The target, a DUF1016 N-terminal domain-containing protein from Bacteroidota: MTNFAQLIKAVAFTHQQLQSKAAGAVNQALTIRNYLIGYYIVEFEQNGKGRAAYGKNLLEKMAVKLAIRGLTAPELSRCRQFYLVYPQILGTLSQEFHLLPANIFGTLSQESKKAAPAKRVTVTAAKIVSNLSFSHIAELIKIEDPLKRSFYEVEAIKGIWGVRELKRQINSLYFERSSLSSKPQKLSAAIRKR

The starting nanobody, numbered sequentially along its chain: QVQLQESGGGLVQPGGSLRLSCSASGSDFSRFPLGWYRQALGKQRELVANIHRSAPPYYIDSVKGRFTISRDNAKNMVYLQMNSLKPEDTAVYFCNAIRLVFGPGFAILNYWGQGTQVTVSS

Predicted structure:
């Protein structure tokens, strides 16, 4: 640093970059949390007839009992839907999360390593969790057509769209106006290349 | 703990069919998310299909309509029916099970079989 202006720019840039990185890590952790909450809800609903019939009241009762800011019944419903739409994500999380005591985790982890090839899960599943916030995912899970949903996943990641831009593109019917929407084989091929 | 063993691989001509089987031992298999992955020579392992307890089966786009995953919880088996096989489907196919561990902590573990070779060539 040779002058005060350069010092100020260096400090501001460093702060901005590392604060942005920290915010991204928080967003990823909360996205993973919401995915796992969705899995827990679905698994609980399948463990008994009374629990399946209880499903609508379940989320409201969970929200009250948990008393966690932001985990309302609608948010819990979105978590449930997130898991149902993206079951392929579950396997990608094994290297991201463990909270077991070291002696127990080490035993389970060694057994898992003995049985496993040393390879990663697909890049697309990892990109969803690492590049999109839960707010993006909440918009994407509203899209019923899997090809249309995949189109917006790819475009939002590639274009680094914020949630507002994603919503705007969906509402402006960008998929429907694209040449790929009328040519499913070409769309599927373009998605695979990404 | 969980042990997985694949079978049913082999050499087949393009357009042919194979049925992969995976037997499991050691745990209550009916609760585990199950899947099939494949690894072509020199490439990374990729998901092919999975079947969770409560979600519809999932398939990658390149196998939709040709492959069918199913499970038989009474026999602790998972299957992959592969129809209309293409040379691009040539790979080692691995059975997968996912175990979530709850208690004083939390973990997500992937279990794998040894793999079975599928070769599609004329």
């Amino acid at each position: 640093m040779t002058n005060f202006a350069q010092l100020i720019k260096a400090v501001a840039f460093t702060h901005q970059q590392l604060q942005s990185k920290a915010a991204g890590a928080v967003n990823q952790a909360l996205t993973i949390r919401n995915y796992l909450i969705g899995y827990y809800i679905v698994e609980f609903e399948q463990n008994g007839k009374g629990r399946a019939a209880y499903g609508k009241n379940l989320l409201e009762k969970m929200a009250v009992k948990l008393a966690i800011r932001g985990l309302t019944a609608p948010e819990l419903s979105r978590c449930r839907q997130f898991y149902l739409v993206y079951p392929q994500i579950l396997g990608t999380l094994s290297q991201e999360f463990h909270l077991l005591p070291a002696n127990i985790f080490g035993t389970l982890s060694q057994e898992s390593k003995k049985a496993a090839p040393a390879k990663r899960v697909t890049v697309t599943a990892a990109k969803i969790v690492s590049n999109l916030s839960f707010s993006h995912i909440a918009e994407l899970i509203k899209i019923e057509d899997p090809l249309k949903r995949s189109f917006y996943e790819v475009e939002a990641i590639k274009g680094i769209w914020g949630v507002r831009e994603l919503k705007r593109q969906i509402n402006s019917l960008y998929f429907e106006r694209s040449s790929l929407s009328s040519k499913p084989q070409k769309l599927s091929a373009a998605i695979r290349k990404r | 703990q969980v042990q997985l063993q694949e079978s049913g691989g082999g050499l087949v001509q393009p357009g042919g069919s194979l049925r992969l089987s995976c037997s499991a031992s050691g745990s209550d298999f009916s609760r585990f998310p199950l899947g099939w992955y494949r690894q072509a020579l020199g490439k990374q392992r990729e998901l092919v299909a999975n079947i969770h307890r409560s979600a519809p089966p999932y398939y990658i786009d390149s196998v939709k309509g040709r492959f069918t995953i199913s499970r038989d919880n009474a026999k602790n088996m998972v299957y992959l029916q592969m129809n209309s096989l293409k040379p691009e489907d040539t790979a080692v196919y691995f059975c997968n099970a996912i175990r979530l561990v709850f208690g004083p902590g939390f973990a997500i573990l992937n279990y794998w079989g040894q793999g079975t070779q599928v070769t599609v060539s004329s």

The site spanned several target helices and an adjoining loop. The binder's CDR3 lay against target L36, Y39, Y40, L90, S94 and the loop around F105. CDR2 faced target E43, Q46, N47, Y83, P87 and Q88, and CDR1 reached target L90. Every structure and binding effect described here was computed, not measured. Each candidate was made from, and compared with, the best design so far, called the parent sequence.

The first candidate combined A55V in CDR2 with F106I and I108F in CDR3. A55 had only grazed target L84 and P87, F106 had rested on target L36, Y40 and F97, and I108 on target L93 and S94. Following these edits, the target was predicted to be bound far better, and all three were kept. The pose shifted: V55 settled on target L84 and P87, while I106 made little contact. F108 spread across target L36, Y39, L90 and S94 and formed a backbone hydrogen bond with target F105. Fuller burial of nonpolar surface probably helped, though no single edit could be credited.

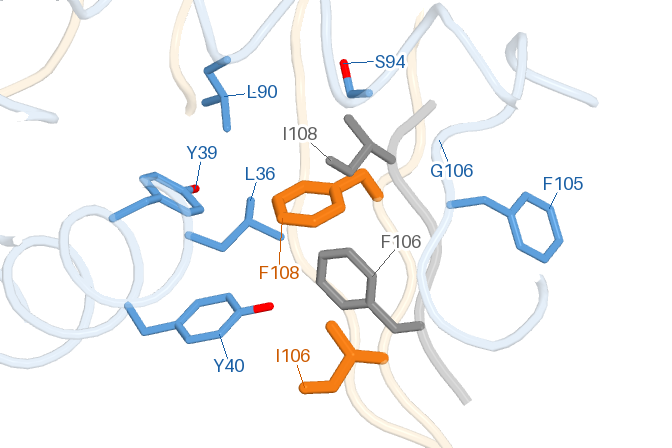
I108F and F106I near target L36, Y39, Y40, L90 and F105, with old side chains gray, new ones orange and target residues blue. Throughout, dashed lines are the polar contacts of just the one model drawn; only those that persist from model to model count as bonds in the text.

F108L replaced the ring that now lay across target L36, Y39, L90 and S94. The computed call on binding was worse. Leucine touched target L36, Y39 and L100, but lost L90, S94 and the backbone bond to F105. This hydrophobic patch seemed to need the broader aromatic surface.

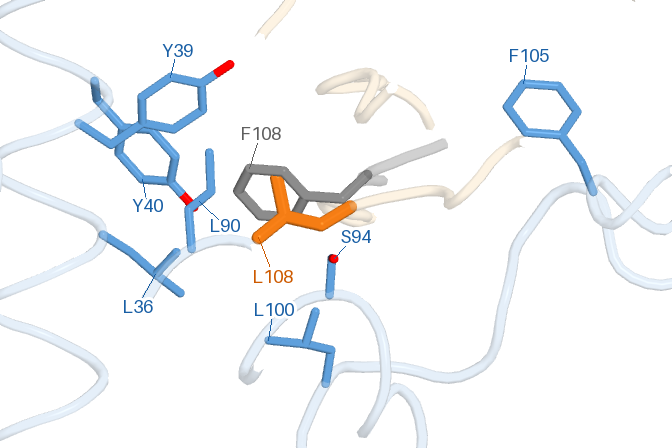
F108L among target L36, Y39, L90, S94, L100 and F105.

P33Q changed a CDR1 proline that sat against target Y39 and L90. Carrying it, the binder was predicted to bind better, and it became the parent sequence. Q33 still touched target L90 and hydrogen-bonded to target Y83 and the backbone of P87. The pose shifted again, bringing binder H52 onto target Y39 and E43. Glutamine's amide probably satisfied polar groups that proline could not.

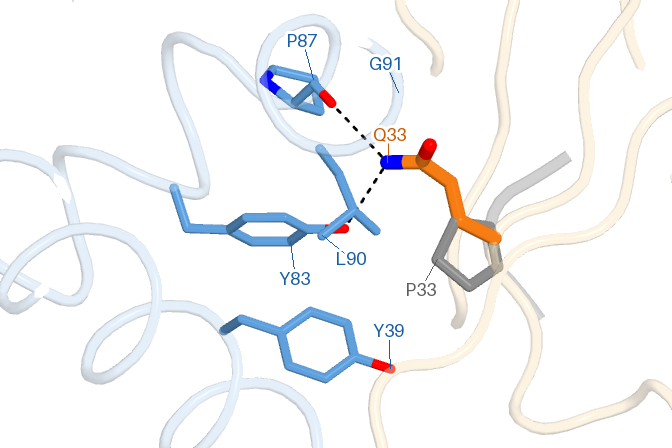
P33Q beside target Y39, Y83, P87 and L90.

L100M, I106E and N110W were tried together in CDR3. Binder L100 had lain on target Y39 and Y40, I106 had made backbone bonds with target I104 and G106, and N110 had hydrogen-bonded to target S94 and Q110. Following these edits, the target was expected to be bound worse. M100 kept its predecessor's contacts and added others, but E106 lost the bond to target I104, and W110 merely leaned on target S94. The lost hydrogen bonds, or a charge placed beside target F105, may have been responsible.

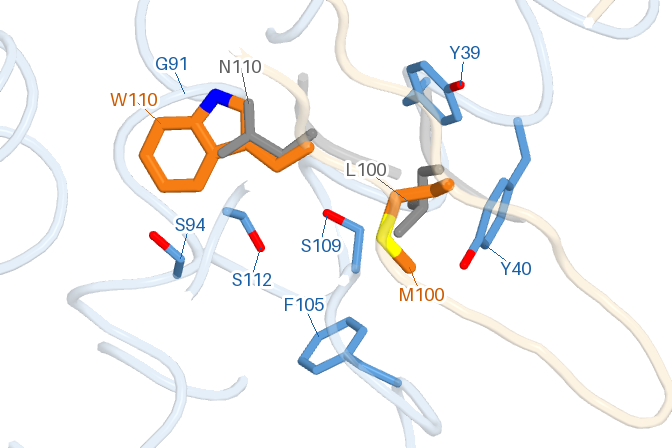
N110W and L100M near target Y39, Y40, S94 and F105.

H52G removed a CDR2 side chain that touched target Y39 and hydrogen-bonded to target E43 and Y83. The prediction was weaker binding. Glycine made no lasting contact, so the likely cost was the loss of a polar anchor and the packing around it.

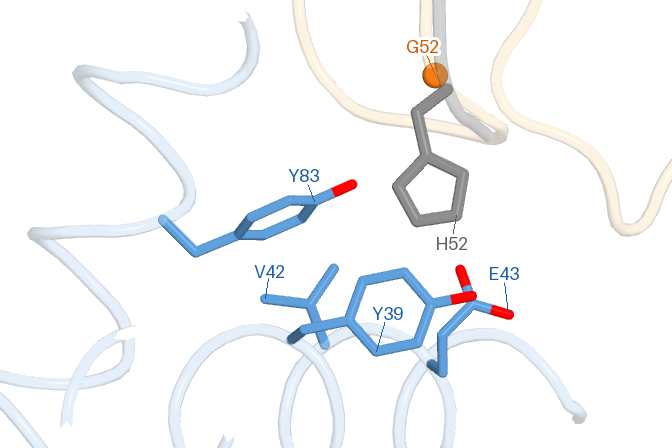
H52G facing target Y39, E43 and Y83.

S54F replaced a CDR2 serine that bonded to target Q46 through both backbone and side chain. With this edit, the binder was modelled as binding worse than the parent sequence. The ring rested on target Q46 without either bond, and binder R53 lost its salt bridge to target E43. A bulky nonpolar group appeared ill suited to this polar edge.

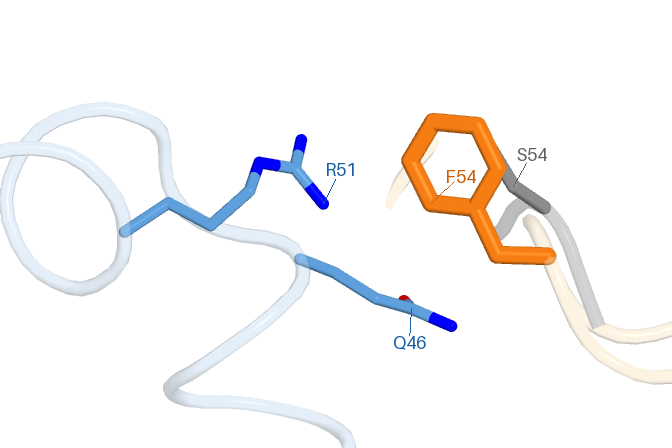
S54F near target Q46 and R51.

S54G changed the same serine, again starting from its bonds to target Q46. Following S54G, the target was predicted to be bound better, and the edit was carried forward. G54 only brushed target Q46 and L84. Binder H52 and R53 gave up their bonds to target E43, while binder R31 and R53 gained hydrogen bonds to target N47. The benefit was probably indirect, with glycine's small size and backbone freedom letting neighbouring residues resettle.

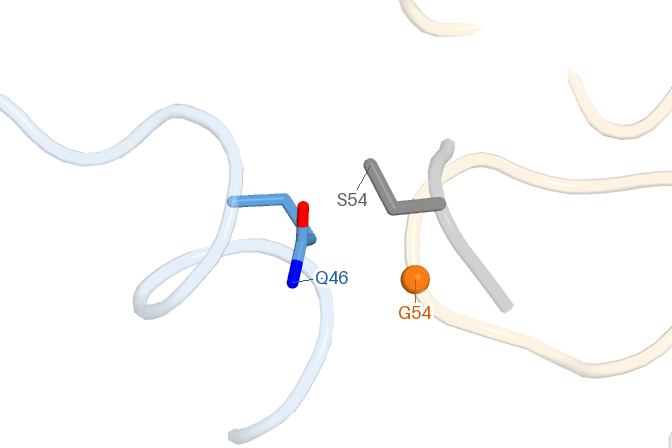
S54G next to target Q46.

P56R altered a CDR2 proline at the fringe of target L84 and P87. The computed call was no real difference, and the parent sequence stood. Arginine found no steady partner, suggesting that this position contributed little.

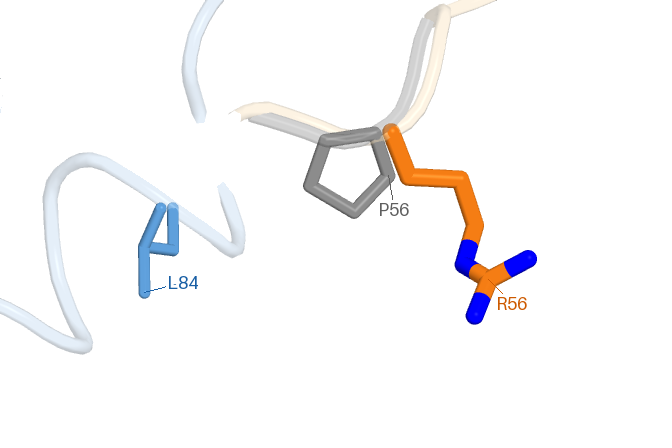
P56R near target L84.

Q33W replaced the glutamine bonded to target Y83 and the backbone of P87. Carrying tryptophan, the binder was expected to bind worse. W33 kept the P87 bond and lay on target L90 and G91, but the Y83 bond disappeared, as did those from binder R31 and R53 to target N47. Like proline, tryptophan failed to engage target Y83, which may explain why glutamine outdid both.

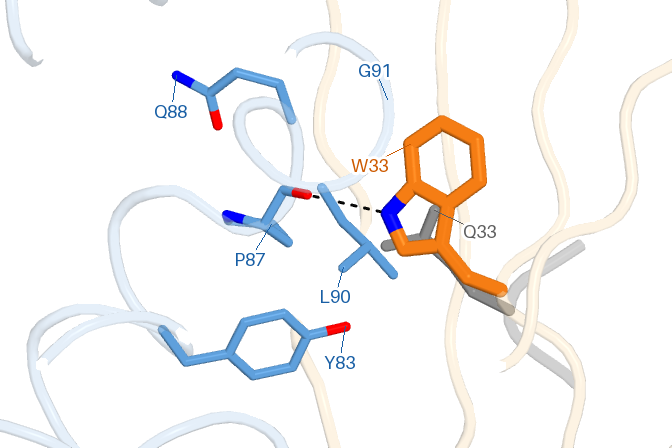
Q33W against target Y83, P87, L90 and G91.

Y111H changed a CDR3 tyrosine that scarcely reached target E111. Following this edit, the target was predicted to be bound about as well as before, and the edit was not kept. Histidine had no persistent contact, but there had apparently been little to lose.

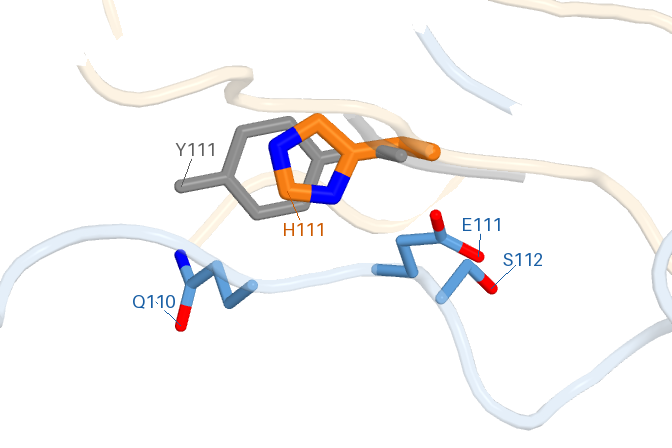
Y111H near target Q110, E111 and S112.

The next candidate combined G54Q, I98H and F108N. G54 had made only glancing contact, I98 in CDR3 had touched target L90 and S94, and F108 by now nestled among target L93, S94, L100 and F105. The modelled result was weaker binding. Q54 bonded to target Q46 through its backbone, H98 retained only target L90, and N108 moved toward target F97, F105, S109 and Q110. Binder R31 left target N47. Putting polar groups on a hydrophobic patch was a plausible cause, as was restoring a side chain at position 54, but these were not separated.

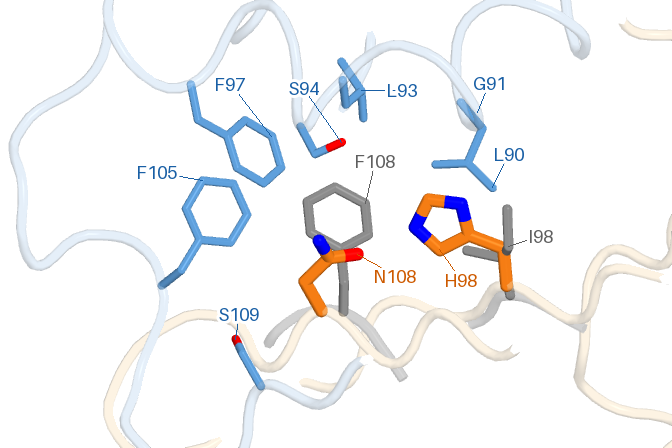
F108N and I98H near target L90, L93, S94, F97 and F105.

H52K, R53A and I106Y came together. H52 had touched target Y39 and bonded to Y83, R53 had touched target Q46 and bonded to N47, and I106 had paired with the target backbone at I104 and G106. Carrying these edits, the binder was predicted to bind worse. K52 formed a salt bridge with target E43, as did binder R99, and Y106 lay on target Y40, I104 and F105. However, the hydrogen bonds of all three original residues were gone, and the new ionic and aromatic contacts apparently did not compensate.

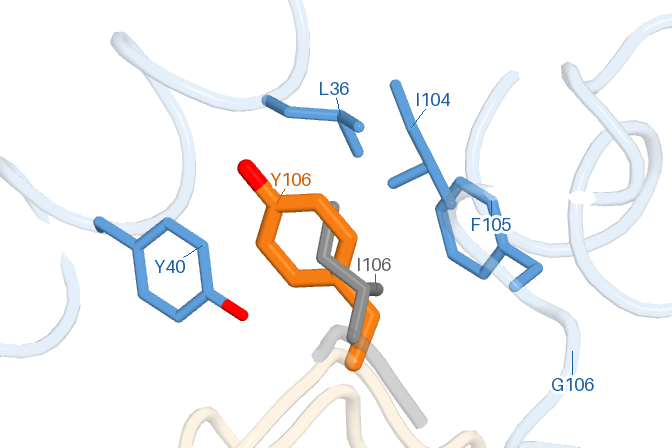
I106Y near target L36, Y40, I104, F105 and G106.

V55N was combined with the CDR3 edits A107L and L109F. V55 had sat on target Y83, L84 and P87, A107 on target L108 and S109, and binder L109 had hardly met the target. Following these edits, the target was expected to be bound far worse. N55 only skimmed the surface, L107 touched target G106 and L108, and F109 reached target Q110. Binder Q33 and R31 lost their bonds to the target backbone. Losing valine's nonpolar fit probably mattered, though the larger CDR3 side chains could also have disturbed the interface.

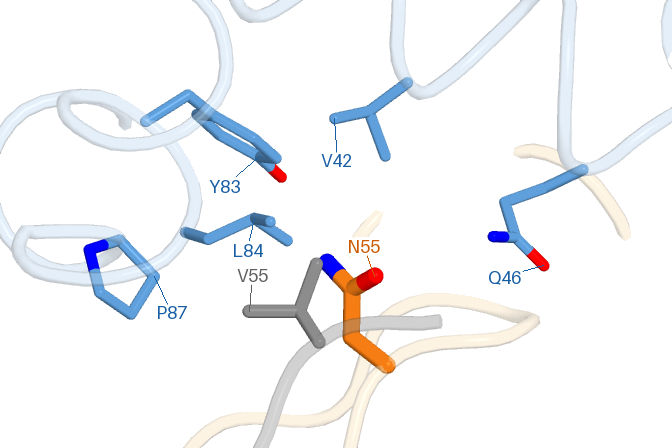
V55N near target V42, Q46, Y83, L84 and P87.

V55I added one carbon to the valine resting on target Y83, L84 and P87. The computed call was worse. Isoleucine touched the same residues, so its own contacts did not explain the result. Binder Y58 lost target P87, and binder R31 traded its bond to the target N47 backbone for one to the side chain, hinting that the extra bulk displaced other residues.

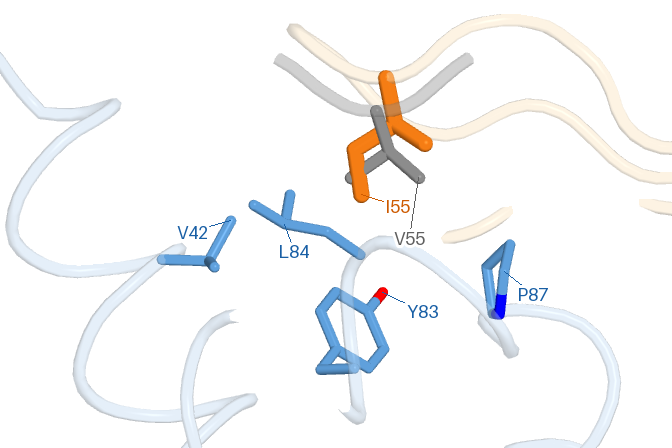
V55I against target V42, Y83, L84 and P87.

H52D replaced the histidine that touched target Y39 and bonded to Y83. Carrying aspartate, the binder was predicted to bind much like the parent sequence, which was retained. D52 lost target Y39 but preserved the Y83 hydrogen bond. Since glycine and lysine had both lacked that bond, it seemed to matter more than the ring itself.

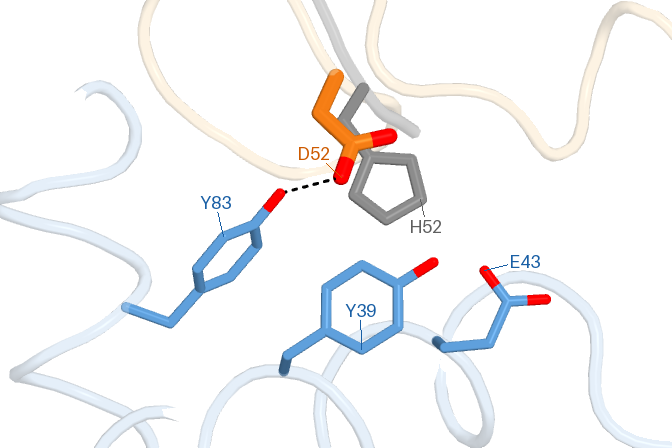
H52D facing target Y39, E43 and Y83.

Y58V shortened a CDR2 residue that covered target P87 and Q88. Following this edit, the target was predicted to be bound worse. Valine reached only target P87, while binder R31 lost its bond to target N47 and binder I98 left target S94. Tyrosine's reach probably helped keep the binder seated.

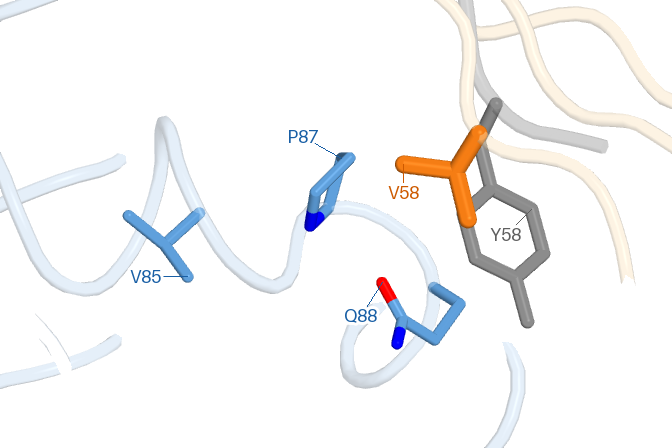
Y58V beside target V85, P87 and Q88.

Y111F removed the hydroxyl from the tyrosine that grazed target E111. The prediction was essentially unchanged binding, and the edit was not kept. F111 touched target Q110 and S112 to no evident benefit. Together with the histidine result, this suggested a tolerant, peripheral position.

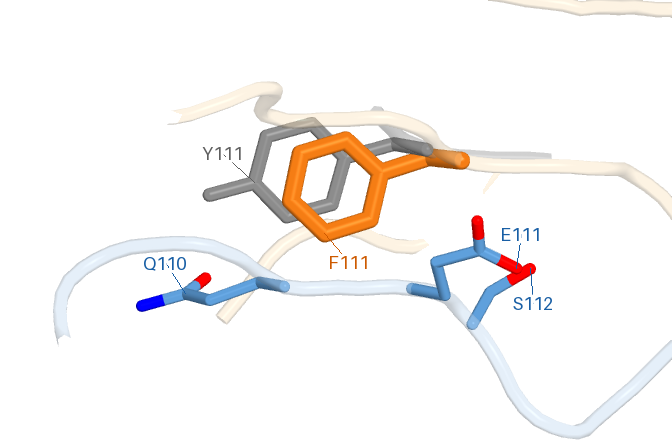
Y111F near target Q110, E111 and S112.

The best design carried P33Q, S54G, A55V, F106I and I108F. It had a confidently modelled interface and was predicted to bind far better than the starting nanobody.

Its sequence: QVQLQESGGGLVQPGGSLRLSCSASGSDFSRFQLGWYRQALGKQRELVANIHRGVPPYYIDSVKGRFTISRDNAKNMVYLQMNSLKPEDTAVYFCNAIRLVFGPGIAFLNYWGQGTQVTVSS

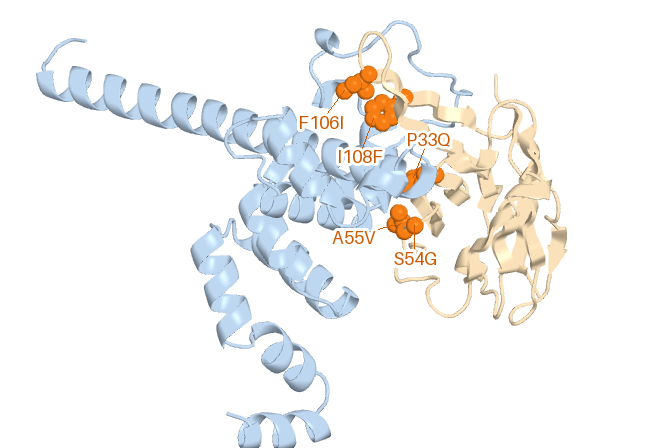
The whole final complex, with the target pale blue, the binder pale orange and side chains that differ from the start shown as orange spheres.

The predictions favored a nonpolar CDR3 core held by backbone hydrogen bonds. Binder position 108 preferred phenylalanine against target L93, S94, L100 and F105. Around it, binder L100 covered target L36, Y39 and Y40, I98 covered target L90, I106 paired with the target loop, and N110 bonded to target S94. These four were changed only in combinations, so their individual requirements remained uncertain.

In the other loops, the predictions favored hydrogen bonds to target Y83, from glutamine at binder position 33 and histidine or aspartate at 52. They also favored glycine at 54, valine at 55 on target Y83, L84 and P87, and tyrosine at 58 across target P87 and Q88. Binder R31 and R53 engaged target N47, and every candidate that lost the R31 bond to its backbone was predicted to bind worse, though that may have been a symptom rather than a cause. Binder positions 56 and 111 tolerated the changes tried. The edits to avoid, by these predictions, were added bulk at 33, 54 or 55, smaller side chains at 58 or 108, and any that gave up a hydrogen bond to target Y83.